Fitting a minibinder to an ABC transporter

A surface that mixes greasy side chains, charged groups and exposed backbone poses a chemical problem: a binder must cover the nonpolar patches while supplying partners for the polar groups it takes away from water. Here that surface belongs to an ABC transporter from Thiopseudomonas alkaliphila, and the sequence may represent just one domain.

Target sequence: MNFFNSSLGQAAAEVELRAEQLSLSYGDQQIIQQLSLSLPQQQITAIIGPNGCGKSTLLSGLARVLAPKAGHVLLNGQSIQRIATRKVAQQLALLPQEAQAPDGLTVLELIRFGRQPHQGFLQSWSAEDEAVVQDALRLTNLQALADQPLNAISGGQRQRAWLAMTVAQSTPLLLLDEPTSALDLGHQIEVFEIIQQLAKAGKTIVMVVHDMVSACRYADHIVALKHGQIMAQGKPTEVITAALIEQLYGVHCHIMQDPHNGSLLLTGIRSADSAAAASPVVDSRRKSA

Starting binder, 63 residues: MELFLDEEEYKLLKKYYDNITPKDLDKMTSKEIMKLVDELIEKDGGDPNGYWLFIKLLRYRFR

Predicted complex (target, then binder):
């Protein structure tokens, strides 16, 4: 509860990340098409859309991993490509999808590596670095596993270790690529709750999420992509409709609210092709045979 | 895909691989990229810019 009032919560400074007419390509194949996007500060934004629509590619452009073919990514009004790497790394952290670790690296060693953007020439490991790493261990409940090699712990524990390294970077922006993929339900909830704690501490968070119900429950803002373009954006309750879901995923569904927490649920999900082909003719003539 | 490297990241990459270019990274195998990642993590007193290069290389190859 107090973890973010100490070292991690101090990174709650205002930060702006925008895309202006951003185009991203793999060779000649255009993936993101002249996309403009402003990210709400100190909120959780979920990027959703079908596989292959450009979610991870967009995140890589925003994170300065990919050079744009056209347009700009602006960090605090300045082209992110013109900002020194160390300064970007003090503002923005990226959790990569499917992160792999070298053999023999321990949980603690991985998390400490997240402090490198704050290390200067001739600077030694500081009391602040130690406090931040310990706070990251506590946030992710990894204290008992700190000395374990990453290859000796479960996939869920490894995912939390990578998240802890990302948190230890102490940035106001966090970009998380599928942070709950390959986790069972319990571990997914643990990770989402950590993400919510980070947002409550003032972080601006962008995450790629495949599960629509989780996006609606945990995000404050939705960006829906298809074919490298934004189809809709805004609050989940304003954006998520049966029509949008059909456009994105080719399914029919009903939208309802979870009576416990008010978040949106999708029910009665069926293929739009199957629904069209098998659509029941509402026939008032009862078959009494 | 156009991996972005600034001048300092490029200098750091050249510390481990003489005369490497961004296009050379496209030709590297996953095993070669992970070897570079291991070196960036394990090097004593690692370069302060090495963290971001590590994240970029990991994401670039395994996405």
């Amino acid at each position: 509860m107090n973890f973010f009032n100490s070292s991690l919560g101090q990174a709650a400074a205002e930060v702006e990340l925008r895309a202006e007419q951003l185009s991203l390509s793999y060779g000649d194949q255009q993936i993101i098409q002249q996309l403009s996007l402003s990210l709400p500060q100190q909120q959780i934004t979920a990027i959703i859309g079908p596989n292959g629509c450009g979610k991870s590619t967009l995140l890589s452009g925003l994170a300065r991993v990919l050079a744009p073919k056209a347009g700009h990514v602006l960090l605090n009004g300045q082209s992110i490509q013109r900002i020194a790497t160390r300064k970007v790394a003090q503002q923005l952290a990226l959790l990569p999808q499917e992160a792999q670790a070298p053999d023999g690296l321990t949980v603690l060693e991985l998390i400490r590596f997240g402090r490198q953007p704050h290390q200067g020439f001739l600077q030694s490991w500081s009391a602040e670095d130690e406090a931040v790493v310990q706070d990251a261990l506590r946030l992710t409940n990894l204290q008992a596993l700190a000395d374990q090699p990453l290859n000796a712990i479960s996939g869920g524990q490894r995912q939390r270790a990578w998240l802890a390294m990302t948190v230890a970077q102490s940035t106001p922006l966090l970009l998380l690529d599928e942070p709950t993929s390959a986790l069972d339900l319990g571990h997914q909830i643990e990770v989402f709750e950590i993400i919510q704690q980070l947002a409550k501490a003032g972080k601006t968070i962008v995450m790629v999420v495949h599960d629509m119900v989780s996006a609606c429950r945990y995000a404050d803002h939705i960006v829906a992509l298809k074919h490298g373009q934004i189809m809709a954006q805004g609050k989940p309750t304003e954006v998520i409709t049966a029509a949008l879901i059909e456009q994105l995923y080719g399914v029919h569904c009903h939208i309802m609210q979870d009576p416990h927490n008010g978040s949106l649920l999708l029910t009665g999900i069926r293929s739009a092709d199957s629904a069209a082909a098998a659509s029941p003719v509402v026939d008032s003539r009862r078959k009494s045979a | 895909m156009e991996l972005f490297l600034d001048e300092e990241e490029y200098k750091l990459l050249k510390k481990y691989y003489d005369n490497i270019t961004p296009k050379d990274l496209d030709k590297m195998t996953s095993k070669e990229i992970m070897k570079l990642v291991d070196e960036l993590i394990e090097k004593d007193g690692g370069d302060p810019n090495g963290y971001w290069l590590f994240i970029k290389l990991l994401r670039y190859r395994f996405r």

All structures and effects on binding are a computational model's estimates, presumably reasonable but never measured. Each step makes replacements in the parent sequence, meaning the best design so far. Replacements are always in the binder, and target residues are identified as such.

Step 1. What do D38N, G45P and Y51L do to the starting binder?

Prediction: They are expected to help. In helix 4, L51 keeps tyrosine's packing against target F113, G114, P117, M165 and Q169, giving up the hydrogen bond to Q169. Both L51 and loop residue P45 gain backbone hydrogen bonds with target Q116. In helix 3, N38 stays against target P102 and adds a hydrogen bond to the target's D103 backbone, plausibly because an amide can donate where aspartate cannot. The credit cannot be divided, and all three enter the parent sequence.

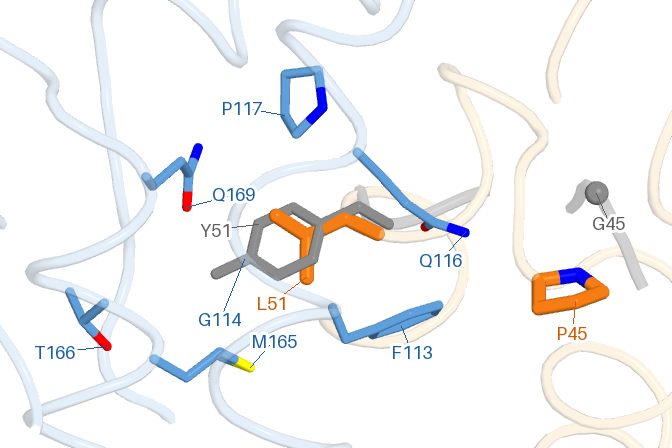
Y51L and G45P near target F113, Q116 and Q169, with old side chains gray, new ones orange and target residues blue. In every panel, a dashed line is a polar contact in that particular model; the text follows the consensus of the predictions, so the two can differ.

Step 2. How does the new parent sequence respond to I41V and G50V?

Prediction: This pair is expected to hurt. I41 reaches from helix 3 to target P102, L105 and F113, whereas the shorter valine reaches only F113. V50 meets that same ring, which glycine only grazed, but binder L3 loses target V65 and binder W52 loses target L94. The added packing apparently fails to cover the losses, and the pair is dropped.

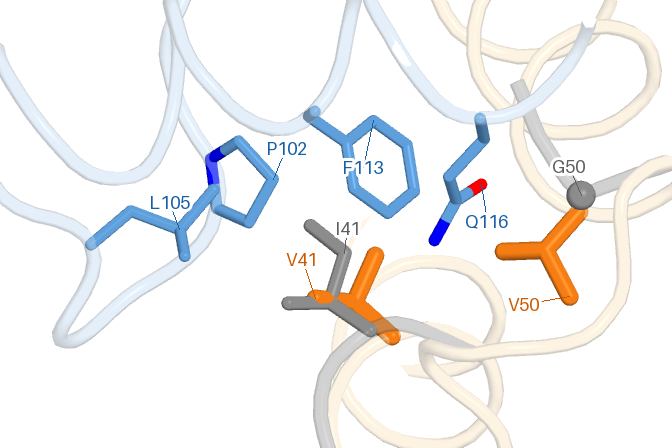
I41V and G50V beside target P102, L105 and F113.

Step 3. What follows from F4W, I41S and W52S?

Prediction: They are expected to hurt badly, and the binder cannot be placed reliably. In the parent sequence, loop residue F4 lies against target R64, A67 and Q81, while W52 in helix 4 covers target T85, V88, L92 and L94. The serines remove much nonpolar surface and tryptophan enlarges position 4, so either lost packing or crowding could be responsible.

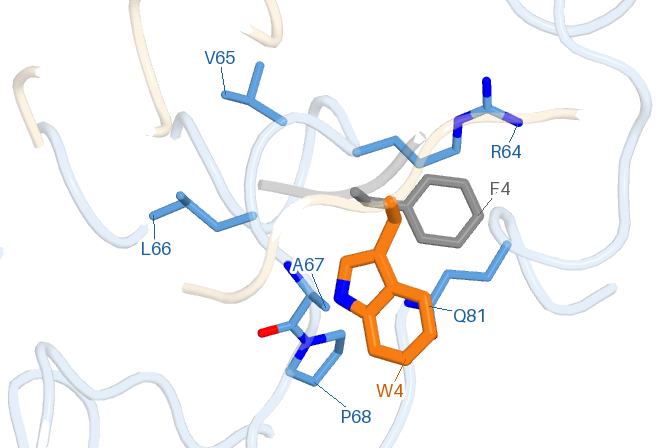
F4W, laid onto the parent's pose, near target R64, A67 and Q81.

Step 4. What about F54L with R63H?

Prediction: Binding is expected to suffer greatly, with no dependable arrangement of the complex. F54 in helix 4 ordinarily sits among target P102, L110, F113 and W162, a patch well suited to an aromatic ring. Terminal R63 only brushes target Y26, which makes the lost ring the likelier cause.

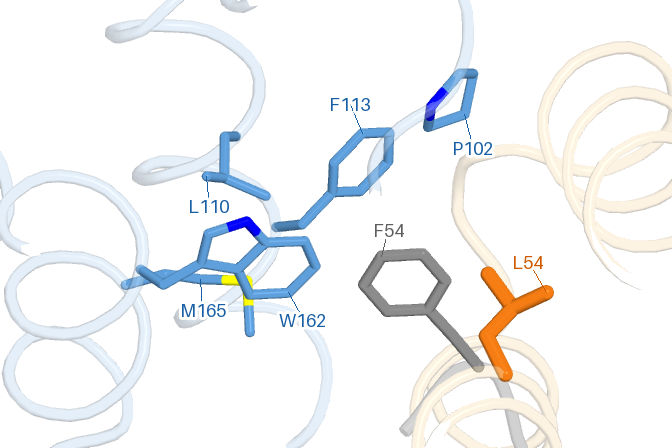
F54L among target P102, L110, F113 and W162.

Step 5. How do F4I, E9R and L58I fare?

Prediction: The set is expected to hurt severely and leaves the binder's position uncertain. E9 in helix 1 forms a salt bridge with target R64 and hydrogen-bonds to target T85, so arginine could turn attraction into repulsion. The isoleucines also remove the F4 ring and reshape position 58, where leucine touched target W162.

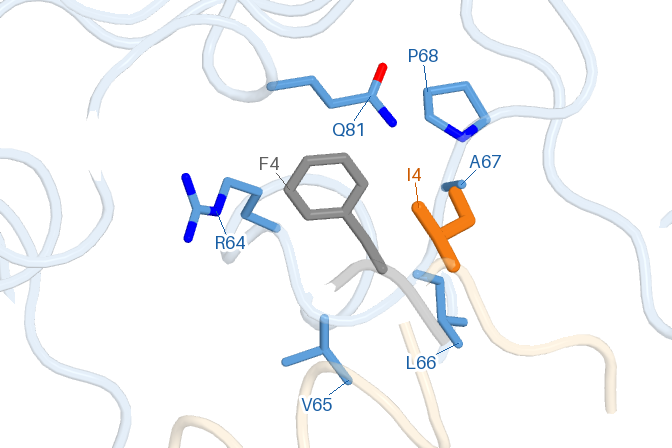
F4I, overlaid on the parent's pose, beside target R64, V65 and Q81.

Step 6. What happens with M1W, E2K and P48R?

Prediction: These loop replacements are expected to hurt a great deal. In the parent sequence, M1 rests on target Y26 and L66, E2 pairs its backbone with target A67, and P48 lies against target R86. An arginine at 48 might repel that target arginine, but no trustworthy structure emerges to check this.

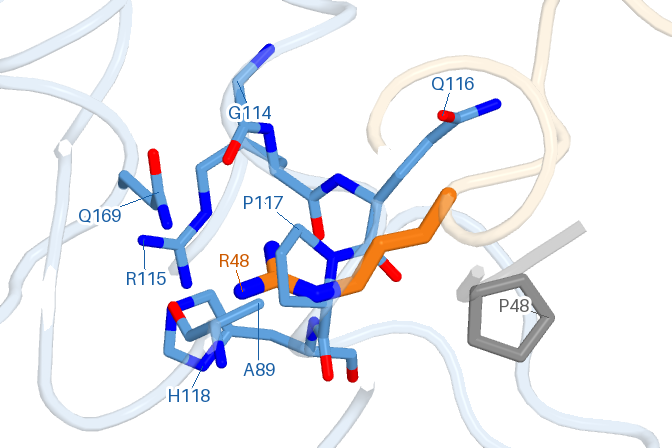
P48R, laid onto the parent's pose, near target R115, Q116 and P117.

Step 7. What is the effect of E2K, F54M and R63K?

Prediction: They are expected to hurt sharply, and no clear binding mode appears. Flexible methionine may substitute poorly for the flat F54 ring against target F113 and W162. The backbone bond of E2 and the glancing contact of R63 offer little explanation.

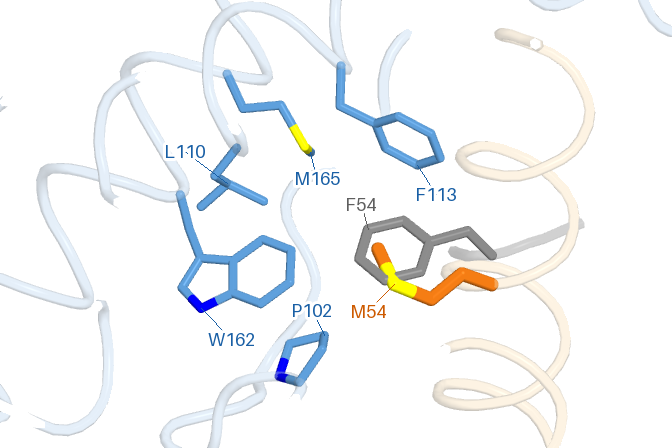
F54M, overlaid on the parent's pose, among target P102, F113 and W162.

Step 8. Where do W52Q and L58F lead?

Prediction: This helix 4 pair is expected to help greatly. Q52 stays against target T85 and picks up A89, releasing the target's V88, L92 and L94. Position 58 switches from target W162 to E98. Helix 3 also engages differently: binder S30 hydrogen-bonds to target Q100, and binder V37 and L40 settle on target F113. Meanwhile binder N38 and I41 leave target P102, and binder P45 loses its bond to target Q116.

Less bulk at 52 and more at 58 may let the helices sit better, although neither replacement is tested alone. Both join the parent sequence.

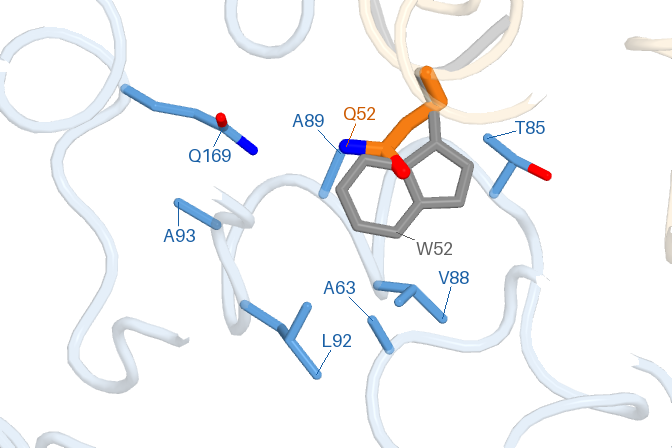
W52Q beside target T85, V88, A89 and L92.

Step 9. How does this parent sequence take K14R, I41V and F54M?

Prediction: They are expected to hurt heavily, and the binder sits differently. Position 41 trades target L105 and F113 for T85, while position 54 keeps target F113 but loses W162. Position 14 in helix 1 makes no lasting contact either way, so weakened hydrophobic packing seems the better explanation.

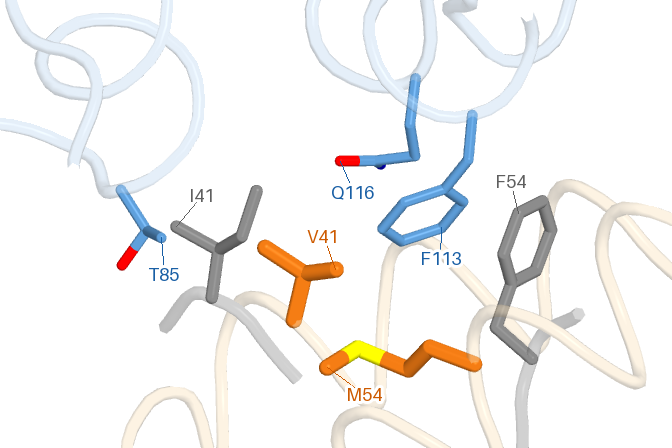
I41V and F54M near target T85, F113 and Q116, with the old binder laid onto the new pose.

Step 10. What comes of M1S, D18P and G50V?

Prediction: Together they are expected to hurt badly. M1 has no stable contact in this parent sequence, whereas S1 touches target L24 and L66 and hydrogen-bonds to the target backbone at S25 and A67. Loop position 18 stays unengaged, and V50 meets target F113. Binder N38 and F54 regain target P102, and binder P45 regains target Q116, but the contacts that S30, V37 and L40 acquired in step 8 vanish. Valine may displace helix 3 from target F113.

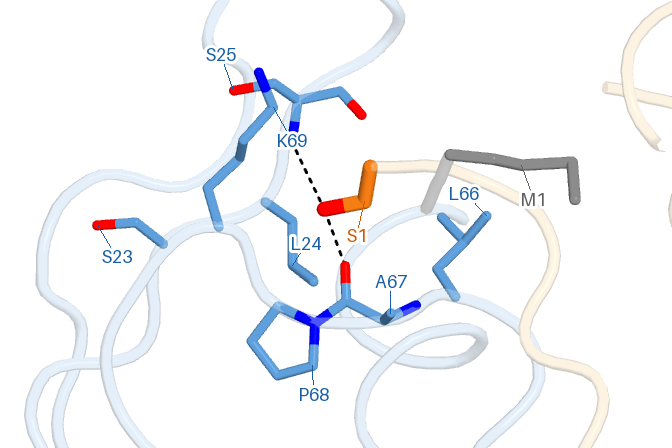
M1S near target L24, S25 and A67, with the old binder laid onto the new pose.

Step 11. What does D26G do alongside I41V?

Prediction: The pair is expected to hurt severely, leaving no credible placement. Valine shortens the side chain that spans target L105 and F113. D26 has no persistent target contact, but glycine could loosen helix 2, so either replacement may contribute.

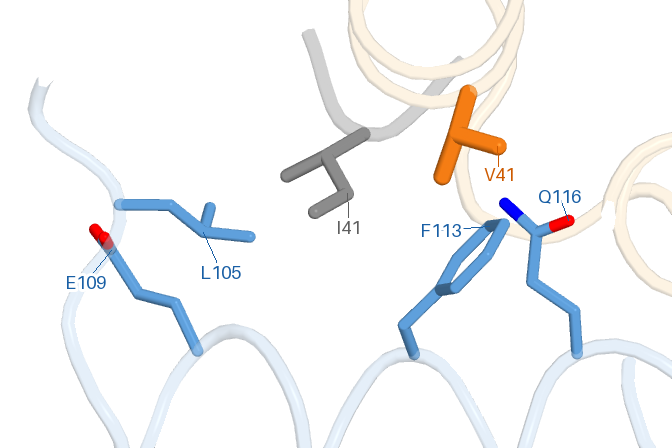
I41V, laid onto the parent's pose, beside target L105 and F113.

Step 12. And if I41V comes with E2G and D18P?

Prediction: This too is expected to hurt greatly, and the complex is unresolved. E2 now lies against target Y26 and bonds to the target backbone at G27 and A67. Glycine could slacken that segment and proline could distort the loop at 18, compounding any packing lost at 41.

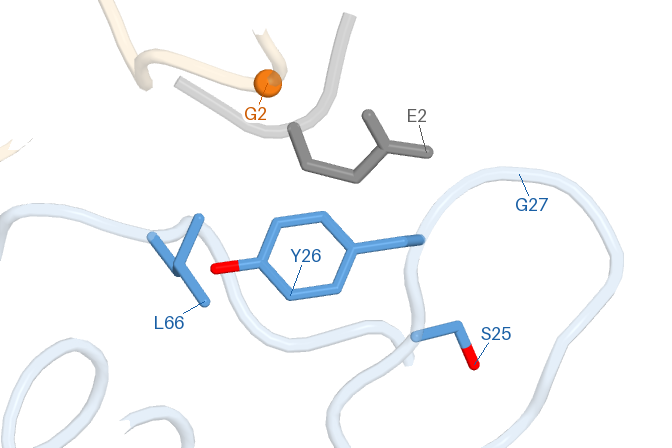
E2G, overlaid on the parent's pose, near target Y26 and G27.

Step 13. How do F4M, M34E and G46Q affect binding?

Prediction: They are expected to hurt it sharply, with no convincing fit found. M34 in helix 3 contacts target E98, P102 and W162, so glutamate would bring negative charge beside an acid and nonpolar rings. The F4 ring also disappears. Loop residue G46 only skims target Q119 and G120, which explains little.

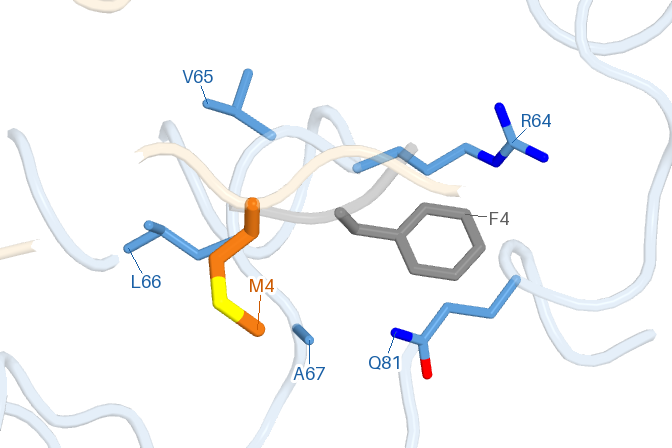
F4M, laid onto the parent's pose, beside target R64, A67 and Q81.

Step 14. What results from E2F, F4L and N38S?

Prediction: The combination is expected to hurt a great deal, and its geometry is uncertain. Positions 2 and 4 both belong to the stretch that pairs with the backbone of target A67 and V65, and new side chains may disturb it. Serine may also be too short to keep the bond from N38 to target D103.

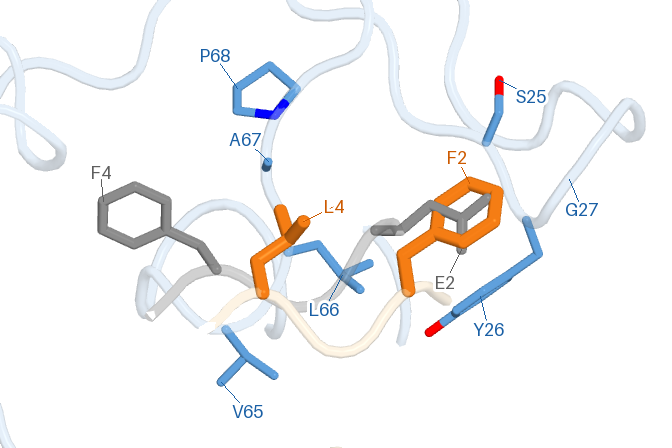
F4L and E2F, overlaid on the parent's pose, near target Y26, V65 and A67.

Step 15. What do F4R, E9I and D47K bring?

Prediction: They are expected to hurt heavily, and the binder finds no reliable seat. Arginine would put positive charge near target R64 just as isoleucine removes the E9 salt bridge to it. Loop residue D47 scarcely meets target Q116, so its role is unclear.

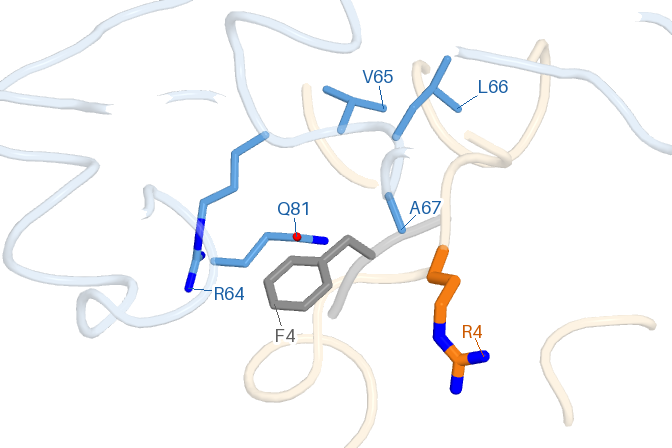
F4R, laid onto the parent's pose, beside target R64 and Q81.

Step 16. How does F4Y fare with Y60R?

Prediction: The pair is expected to hurt badly, again without a dependable structure. Tyrosine keeps the ring at 4, but its hydroxyl may fit poorly near target R64 and Q81. In helix 4, arginine replaces a ring that rested on target L66. Either could be responsible, and the parent sequence stands.

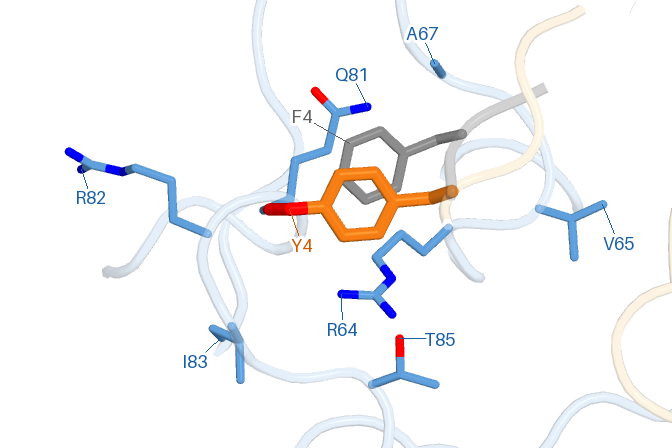
F4Y near target R64, Q81 and I83.

The best design is the one from step 8, carrying D38N, G45P, Y51L, W52Q and L58F. It is predicted to bind far better than the start, with a confidently modelled interface.

Final sequence: MELFLDEEEYKLLKKYYDNITPKDLDKMTSKEIMKLVNELIEKDPGDPNGLQLFIKLFRYRFR

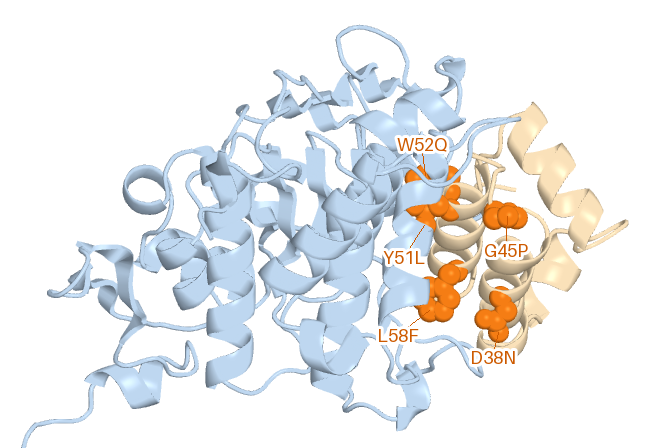
The final complex, with the target pale blue, the binder pale orange and side chains that differ from the start as orange spheres.

The predictions favor a hydrophobic center formed by helices 3 and 4. Binder M34, V37, L40, I41, L51 and aromatic F54 cover the target patch around P102, L105, F113 and W162. Glutamine at 52 with phenylalanine at 58 is favored as a pair, as are N38, P45 and L51 as a group.

Around that center, the favored design pairs the backbone of E2 and F4 with the target's, keeps phenylalanine at 4, and matches charges: acidic D6 and E9 meet target R64, while basic R59 meets target D177. D6 and R59 are never varied, so their value is inferred from contacts alone.

The predictions argue against shortening I41, removing the ring at 54, replacing F4, putting valine at 50 or adding positive charge near target R64. Each of these comes bundled with other replacements, so the warnings rest on recurring patterns and leave the individual causes open.